Side-chain changes in a minibinder for TrmB

The target was the sugar-specific transcriptional regulator TrmB from Halobacteria, or possibly one domain of it.

Target sequence: MLAGTPTVVEIVDTLLDLPARRESDESELAELAGVSRRSAQSHTETLVRAGVLTEVPGTTPQRYRVDEDSEVVEHLWELDAAVARSGPTRD

Starting binder sequence: PSSRRSLTAIVAAALLAPVAPPEFLEPIAEEIRASRAVTRALKRFLRSFRRYVREHAEDDEESEEVERIIEEIEELLD

Backbone model:
Amino acid sequence: MLAGTPTVVEIVDTLLDLPARRESDESELAELAGVSRRSAQSHTETLVRAGVLTEVPGTTPQRYRVDEDSEVVEHLWELDAAVARSGPTRD
Amino acid sequence: PSSRRSLTAIVAAALLAPVAPPEFLEPIAEEIRASRAVTRALKRFLRSFRRYVREHAEDDEESEEVERIIEEIEELLD
């Protein structure tokens, strides 16, 4: 079951601005995205299943980073670059 | 220009939390269609995500739901 779209939009938007090597736990993601910890927790699980995030092994609390080896992420970054070159989000 | 985030985030969110009401995508459909580069990149993203879901979906219901959303996005681009 997938959750509300506005919260996940905030989280994805935040992830697009983060360096690929940035590791974050759920509380840090919630703070960066401006969403509740519960929302961050729910969407973190979804994003891992979708190939956008990967778990950083051996961390407590569990930390995540953008899965730079995923084809999903690779094409997501290409989409973001194309959007930036087109100018609609550069205002 | 509003509280809506980047075009990329909106499209990704529609796929990842597939409540893809036309309201989220309609305002940006014209913007997407106006750029061949954006349209091409989006179609590549949709193809890779469809492939990813086929590899990782636990059941047919999950895969079918994602397929339906991708079709809706493709219709908005036409």

All structures and binding outcomes here were predicted by computer, and none was measured.

1. The first candidate combined P1H, A13I and S48K. Predicted affinity fell sharply relative to the starting design, which remained the reference, or best design so far. In that design, binder Ala13 in helix 1 lay against target Val8 and Val9, Ser48 in helix 3 hydrogen-bonded to target His75, and terminal Pro1 was free. The candidate could not be reliably placed, so crowding by the larger side chains was only a possibility.

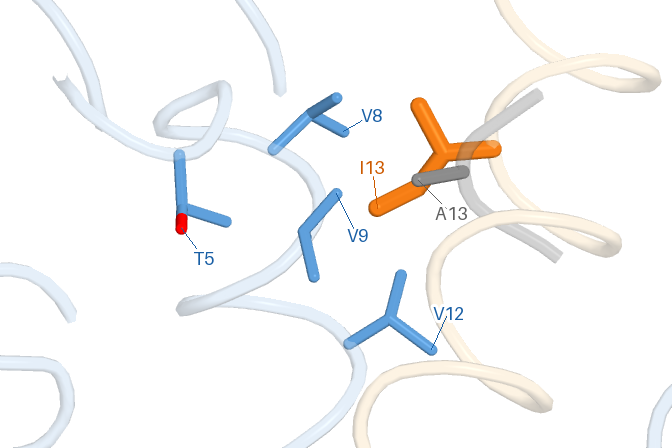
A13I near target Val8, Val9 and Val12, with the old side chain gray, the new one orange and target residues blue. The close-ups each come from a single predicted structure, whose polar contacts are dashed; the text goes by what most predictions agree on, which may be fewer bonds.

2. Together, L16M and S48A were predicted to strengthen binding, and the candidate became the reference. In helix 1, Leu16 had touched target Leu47 and Ala50, whereas flexible Met16 reached Ala50 and Val52. Ala48 stayed against target His75 without serine's hydrogen bond, which suggested that the bond was dispensable.

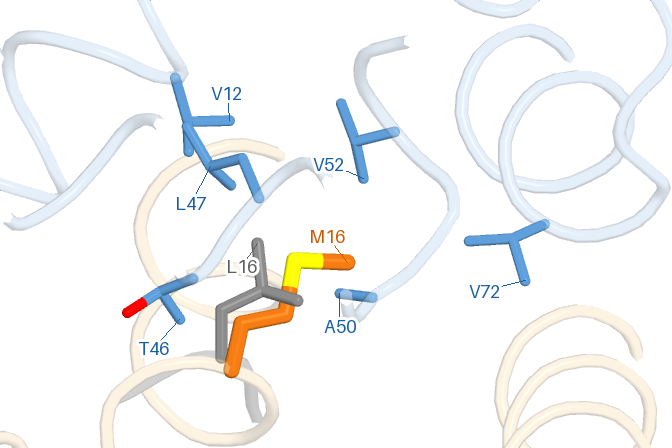
L16M among target Leu47, Ala50 and Val52.

3. With L42V and Y52H, predicted affinity increased, and both changes were kept. In helix 3, Val42 preserved leucine's contact with target Leu79. Nearby, Tyr52 had hydrogen-bonded to the target backbone at Arg49 and Gly51; His52 did so at Ala50 as well. The compact polar ring may have fitted this backbone better, although its effect was not isolated.

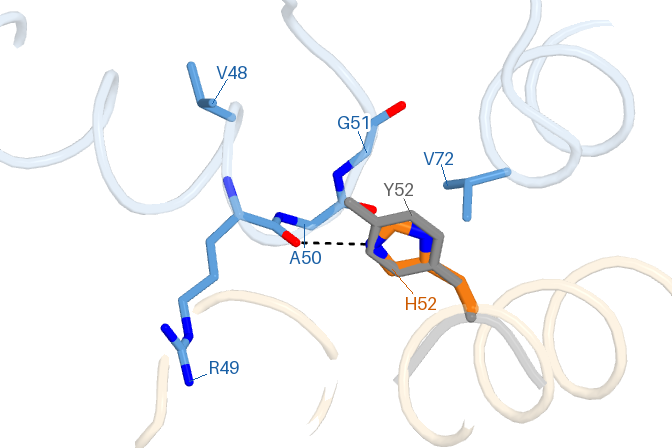
Y52H beside target Arg49, Ala50, Gly51 and Val72.

4. V11S, A41G and A48G were predicted to weaken binding greatly and were discarded. Val11 in helix 1 and Ala41 in helix 3 had both touched target Leu79; serine lost that contact and glycine only grazed it. Gly48 also gave up most of alanine's contact with target Glu71 and His75. Less nonpolar surface, and glycine's tendency to loosen helices, probably both contributed.

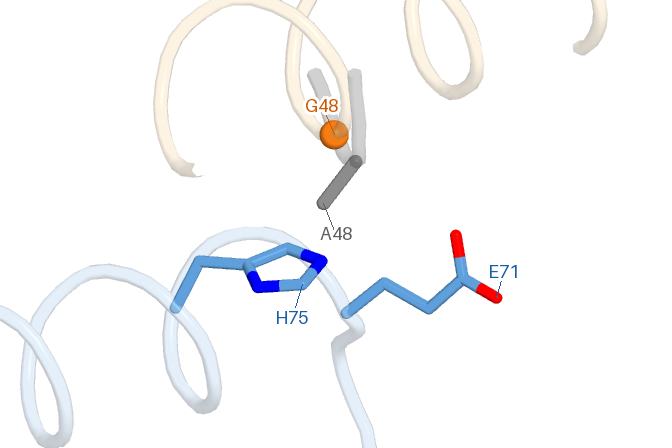
A48G opposite target Glu71 and His75.

5. A steep decrease in predicted affinity followed A41V and R44F, both in helix 3, and the reference stood. Ala41 had rested on target Leu79, while Arg44 only brushed target His75. No dependable complex emerged. Branched valine might have fitted poorly in alanine's space, or arginine's charge might have been missed near target Glu78.

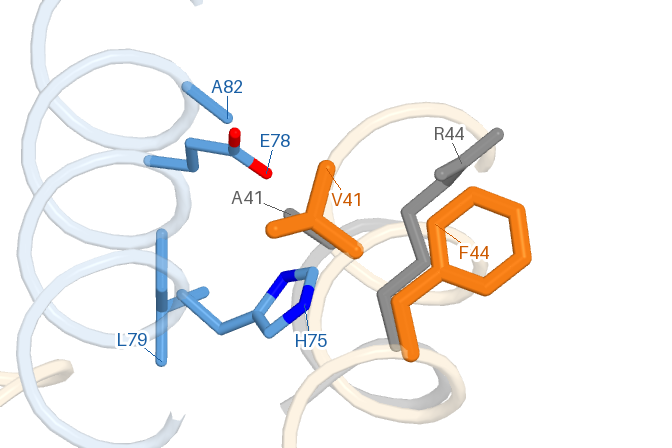
A41V and R44F near target His75, Glu78, Leu79 and Ala82.

6. The candidate carrying I10S, A12R and R44W was predicted to bind far more weakly and was dropped. In helix 1, Ile10 had touched target Val9, and Ala12 had lain just within reach of target Val12 and Leu76. The new binding arrangement was uncertain, but a long, charged arginine seemed ill suited to those nonpolar neighbours. Trp44 again put an aromatic ring in place of a charge.

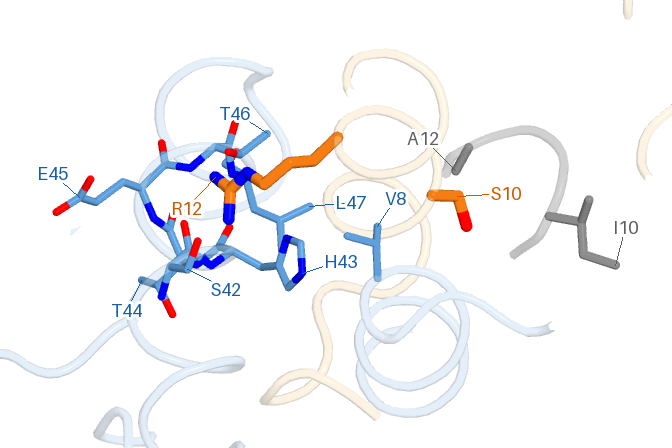
A12R and I10S laid onto the reference's pose, with target Val8, Thr46 and Leu47 among the residues drawn.

7. A13L, A41M and F49Y decreased predicted affinity and were not kept. Leu13 only skimmed target Val8, where alanine had met both Val8 and Val9. Met41 spread from target Leu79 to Glu78 and Ala82, while Tyr49 in helix 3 retained phenylalanine's contacts with target Ala50 and Val72. Binder Thr8 and Val38 lost touch with target Leu76 and Ala82, respectively, hinting that added bulk held the helices away.

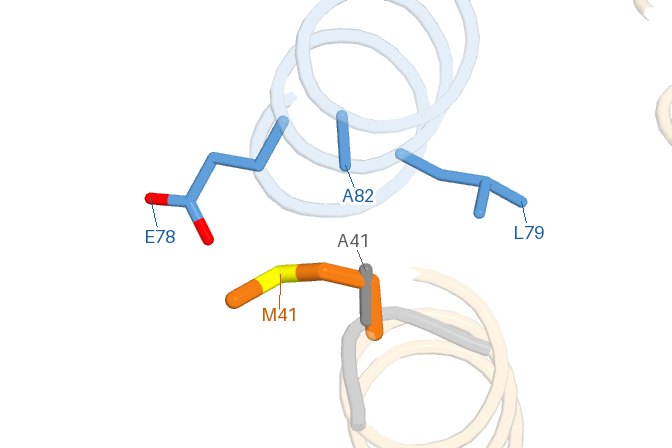
A41M beside target Glu78, Leu79 and Ala82.

8. Combining R4D, A48E and F49Y was predicted to weaken binding severely, leaving the reference in place. Arg4, in the opening loop, had lain against target Val83 and Gly87, and Ala48 against target Glu71 and His75. The candidate could not be positioned with any certainty. Two new carboxylates facing an already acidic target offered a plausible explanation, though Tyr49 could also have contributed.

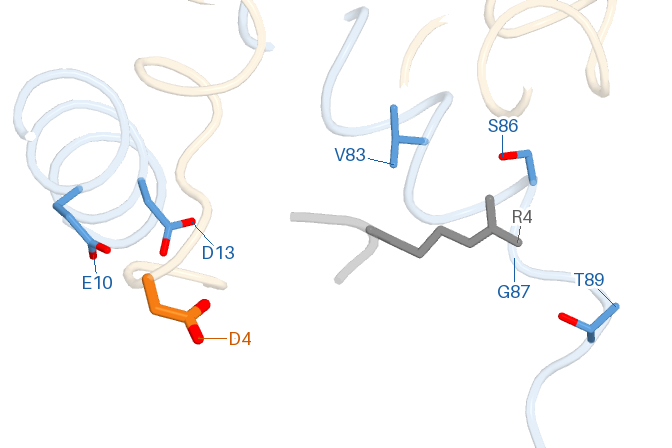
R4D laid onto the reference's pose, near target Asp13, Val83 and Gly87.

9. Predicted affinity dropped far below the reference with R5H, L7Y and H52L, and none was retained. In the opening loop, His5 replaced arginine's salt bridges to target Asp17 and Asp80 with hydrogen bonds. In helix 1, Tyr7 bonded to target Arg90 but abandoned leucine's contact with Val83. Leu52 still touched target Ala50 and Val72 but lost histidine's bonds to the backbone. The new polar contacts apparently did not repay these losses.

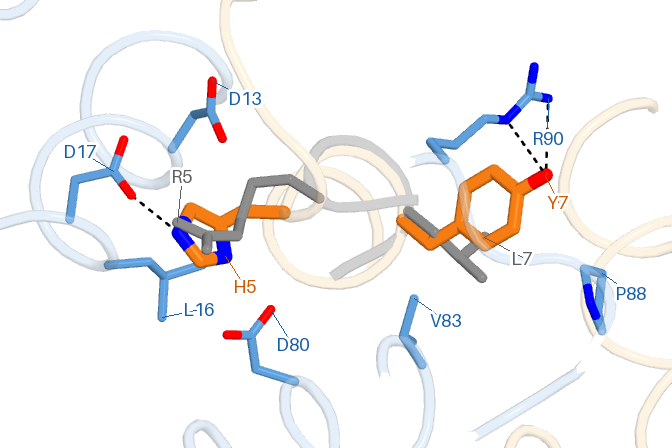
R5H and L7Y near target Asp17, Asp80, Val83 and Arg90.

10. M16F and F45Y left predicted affinity essentially unchanged, so the reference stayed. Phe16 added target Val8, Val12 and Leu47 to methionine's partners, and Tyr45 in helix 3 met target Val72, His75 and Leu76 as phenylalanine had. Both sites seemed to tolerate these rings, but broader contact brought no net gain.

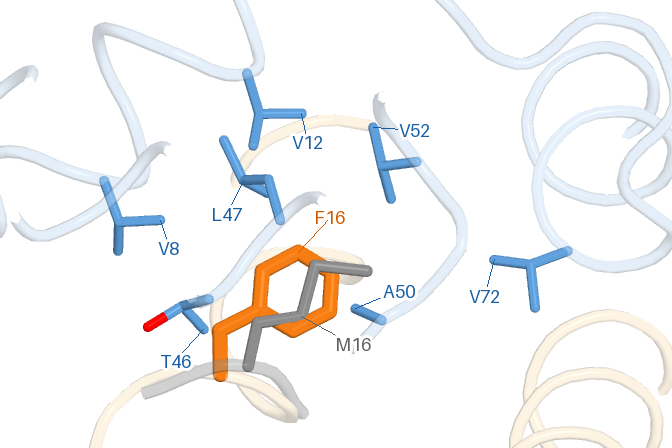
M16F among target Val8, Val12, Leu47, Ala50 and Val52.

11. I10R, V19N and I69T were predicted to strengthen binding and were carried forward. Arg10 touched target Val9, as isoleucine had. Position 19 in a loop and position 69 in helix 4 had no lasting contact with the target before or after. The contacts therefore did not explain the gain.

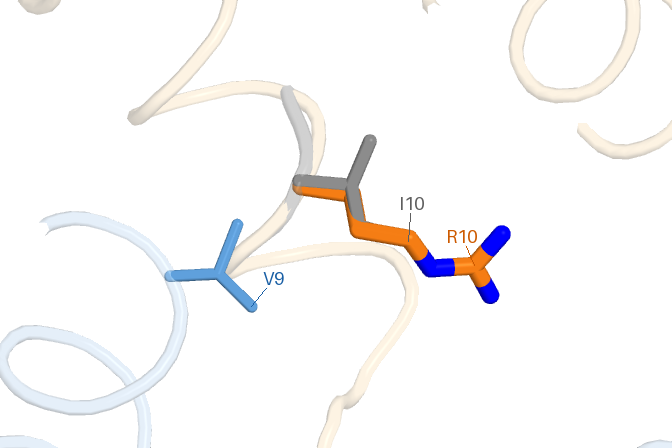
I10R next to target Val9.

12. Predicted affinity decreased with L7I and A48P, which were set aside. Ile7 kept the contact with target Val83, and Pro48 those with Glu71 and His75. However, binder Phe49 lost target Ala50, even as binder Ser35 gained a hydrogen bond to target Ser86. Proline lacks a backbone amide hydrogen and may have distorted helix 3.

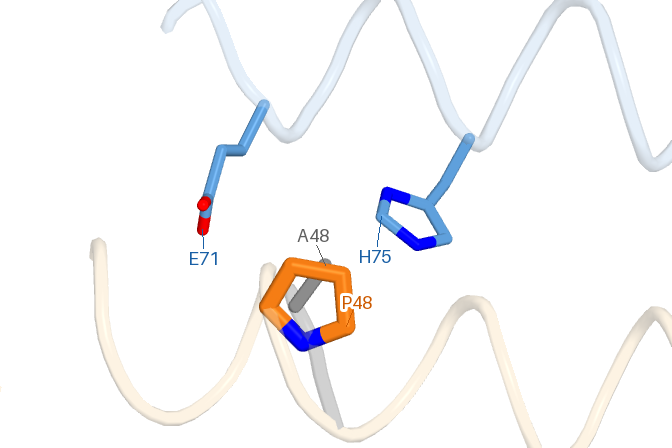
A48P opposite target Glu71 and His75.

13. R5Y, M16L and E31D increased predicted affinity, giving a new reference. Arg5 had by then touched only target Val9; Tyr5 also lay along Glu10 and Asp13 and hydrogen-bonded to Glu10. The restored Leu16 met target Val8, Thr46 and Leu47 instead of Ala50 and Val52. Asp31 in helix 2 lost a marginal contact with target Thr89. Binder Ala17 and Phe24 gained target Pro6 while helix 1 shed some contact with target Val8 and Val9, so the benefit may have involved a small repositioning.

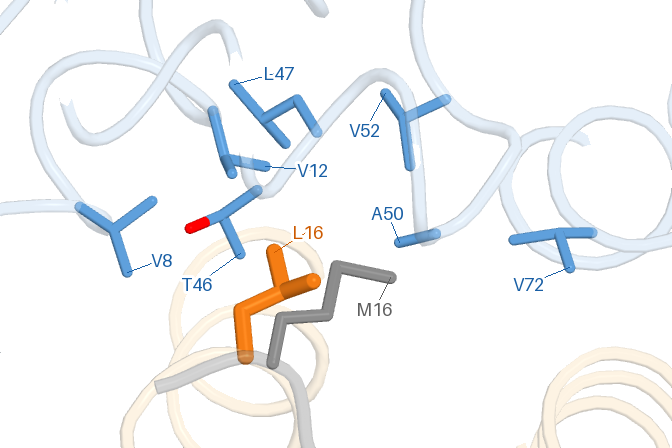
M16L among target Val8, Thr46, Leu47, Ala50 and Val52.

14. S3R, A37Y and F45W were predicted to weaken binding substantially and were rejected. Position 3 in the opening loop stayed clear of the target. In helix 3, Tyr37 reached target Arg85, where alanine had grazed Ala82. Trp45 kept phenylalanine's partners and added a hydrogen bond to the backbone of target Val72. The contacts did not account for the loss, although the larger rings might have strained the fit.

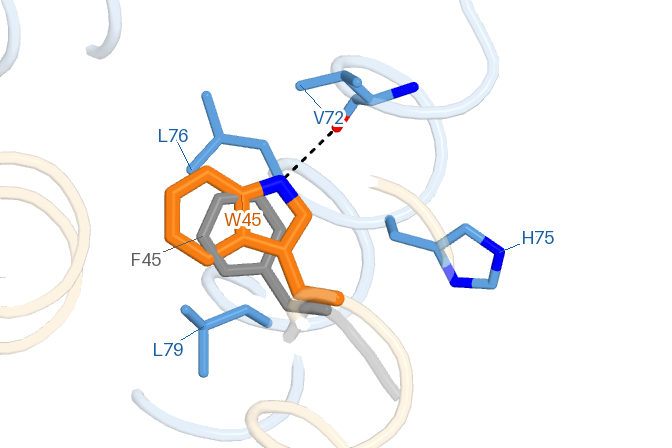
F45W against target Val72, His75, Leu76 and Leu79.

15. Little difference in predicted affinity came from S6P and A34K, and neither was adopted. In the opening loop, Pro6 settled against target Asp13, which serine had only brushed. Position 34 in helix 2 remained out of contact. Both positions appeared peripheral to recognition.

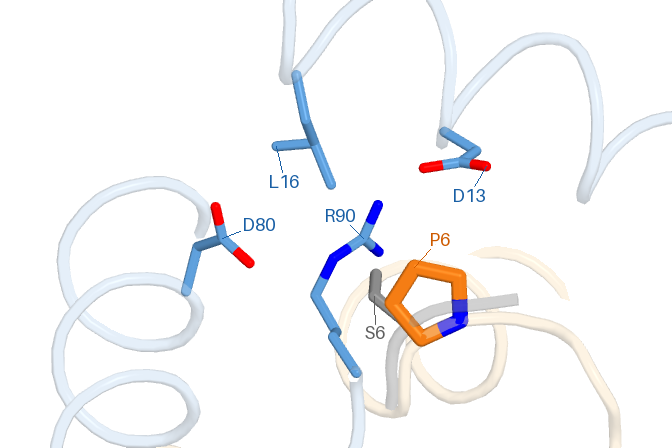
S6P near target Asp13, Leu16 and Asp80.

16. With A17T, T39V and E67D, predicted affinity held about level, and the reference was retained. Thr17, in the loop after helix 1, touched target Pro6 just as alanine had. Positions 39 in helix 3 and 67 in helix 4 did not engage the target. A new hydrogen bond from binder Ser6 to target Asp13 brought no evident advantage.

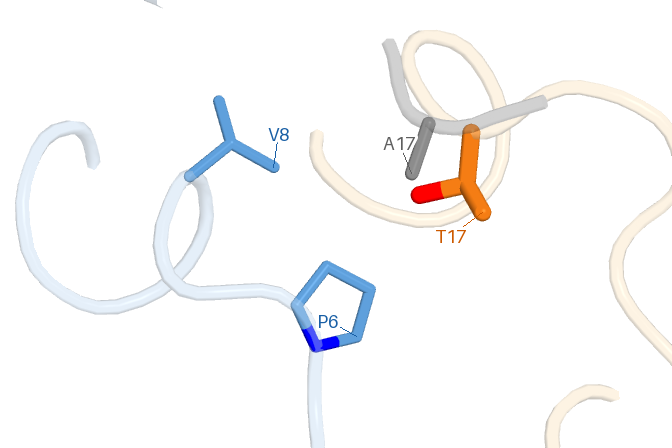
A17T beside target Pro6 and Val8.

17. A12I and L16Q produced a large decrease in predicted affinity and were discarded. Ile12 added target Leu76 to alanine's contact with Val12, but Gln16 kept only target Val8, losing Thr46 and Leu47. Binder Val11 and Ala17 also lost target Leu79 and Pro6, respectively. A polar amide probably suited this hydrophobic patch poorly, and isoleucine may have wedged the surfaces apart.

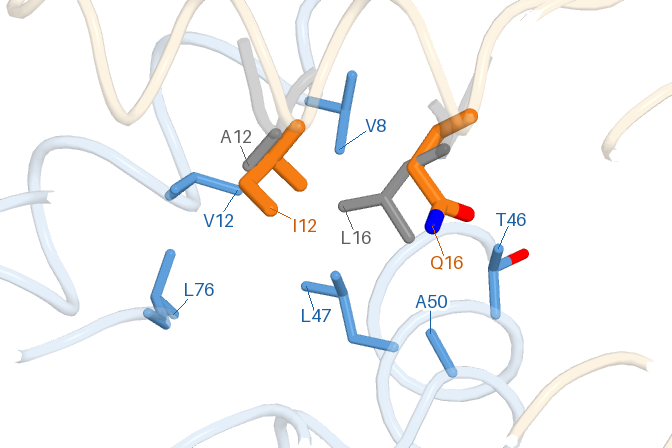
L16Q and A12I near target Val8, Val12, Thr46, Leu47 and Leu76.

18. Y5I and V38L were predicted to weaken binding, so the reference was unchanged. Ile5 touched only target Asp13, giving up tyrosine's contact with Val9 and its hydrogen bond to Glu10. In helix 3, Leu38 added target Ser86 to valine's partners, Ala82 and Val83. Neither this nor new hydrogen bonds from binder Ser6 to target Asp13 appeared to compensate.

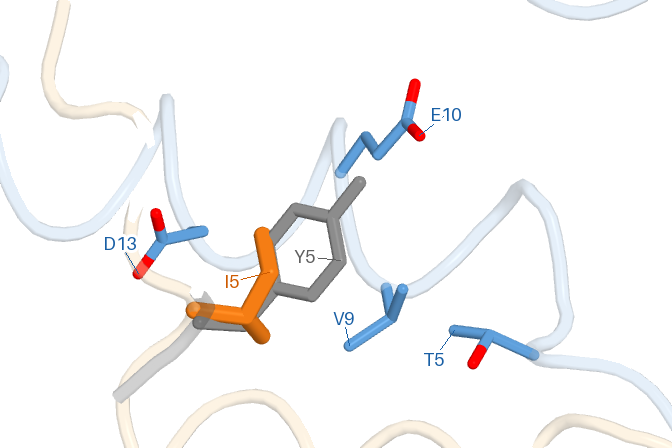
Y5I near target Val9, Glu10 and Asp13.

Candidate 13 was the best design overall, with a confidently modelled interface and far higher predicted affinity than the start. It carried R5Y, I10R, V19N, E31D, L42V, S48A, Y52H and I69T.

Final binder sequence: PSSRYSLTARVAAALLAPNAPPEFLEPIAEDIRASRAVTRAVKRFLRAFRRHVREHAEDDEESEEVERTIEEIEELLD

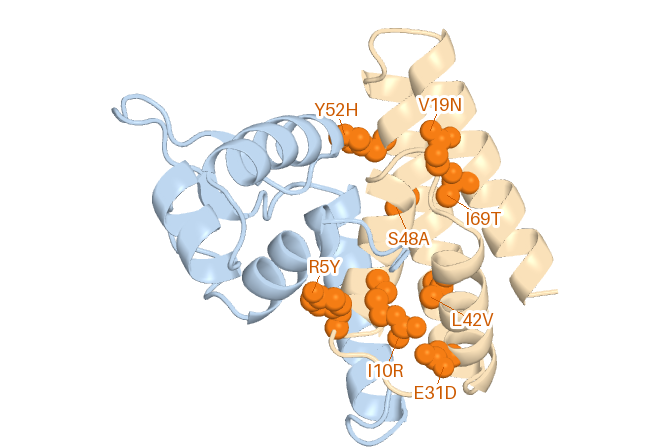
The final complex, with the target pale blue, the binder pale orange and side chains that differ from the start shown as orange spheres.

The predictions favored a close, largely nonpolar fit through binder helices 1 and 3, although changes always came in groups and single-position preferences remained inferences. Binder Leu7, Thr8, Val11, Val38 and Val42 covered the target surface around Leu79 and Val83, with Thr8 hydrogen-bonding to Asp80. Binder position 16 suited a hydrophobic side chain, whether leucine, methionine or phenylalanine, near target Leu47. Phenylalanines at binder positions 45 and 49 covered target Val72, with tyrosine apparently tolerated at 45. Alanine was favored at binder positions 12, 13, 41 and 48.

At the edges, the predictions favored polar groups with specific partners: binder Tyr5 with target Glu10, and binder His52 with the target backbone from Arg49 to Gly51. Binder Arg51 and Glu62 formed salt bridges to target Glu71 and Arg49, respectively. They disfavored candidates with bulk or glycine at the alanine sites, proline at 48, glutamine at 16, tryptophan at 45, aromatic rings at 44, or new negative charges facing the target. Additional contacts alone did not reliably increase predicted affinity.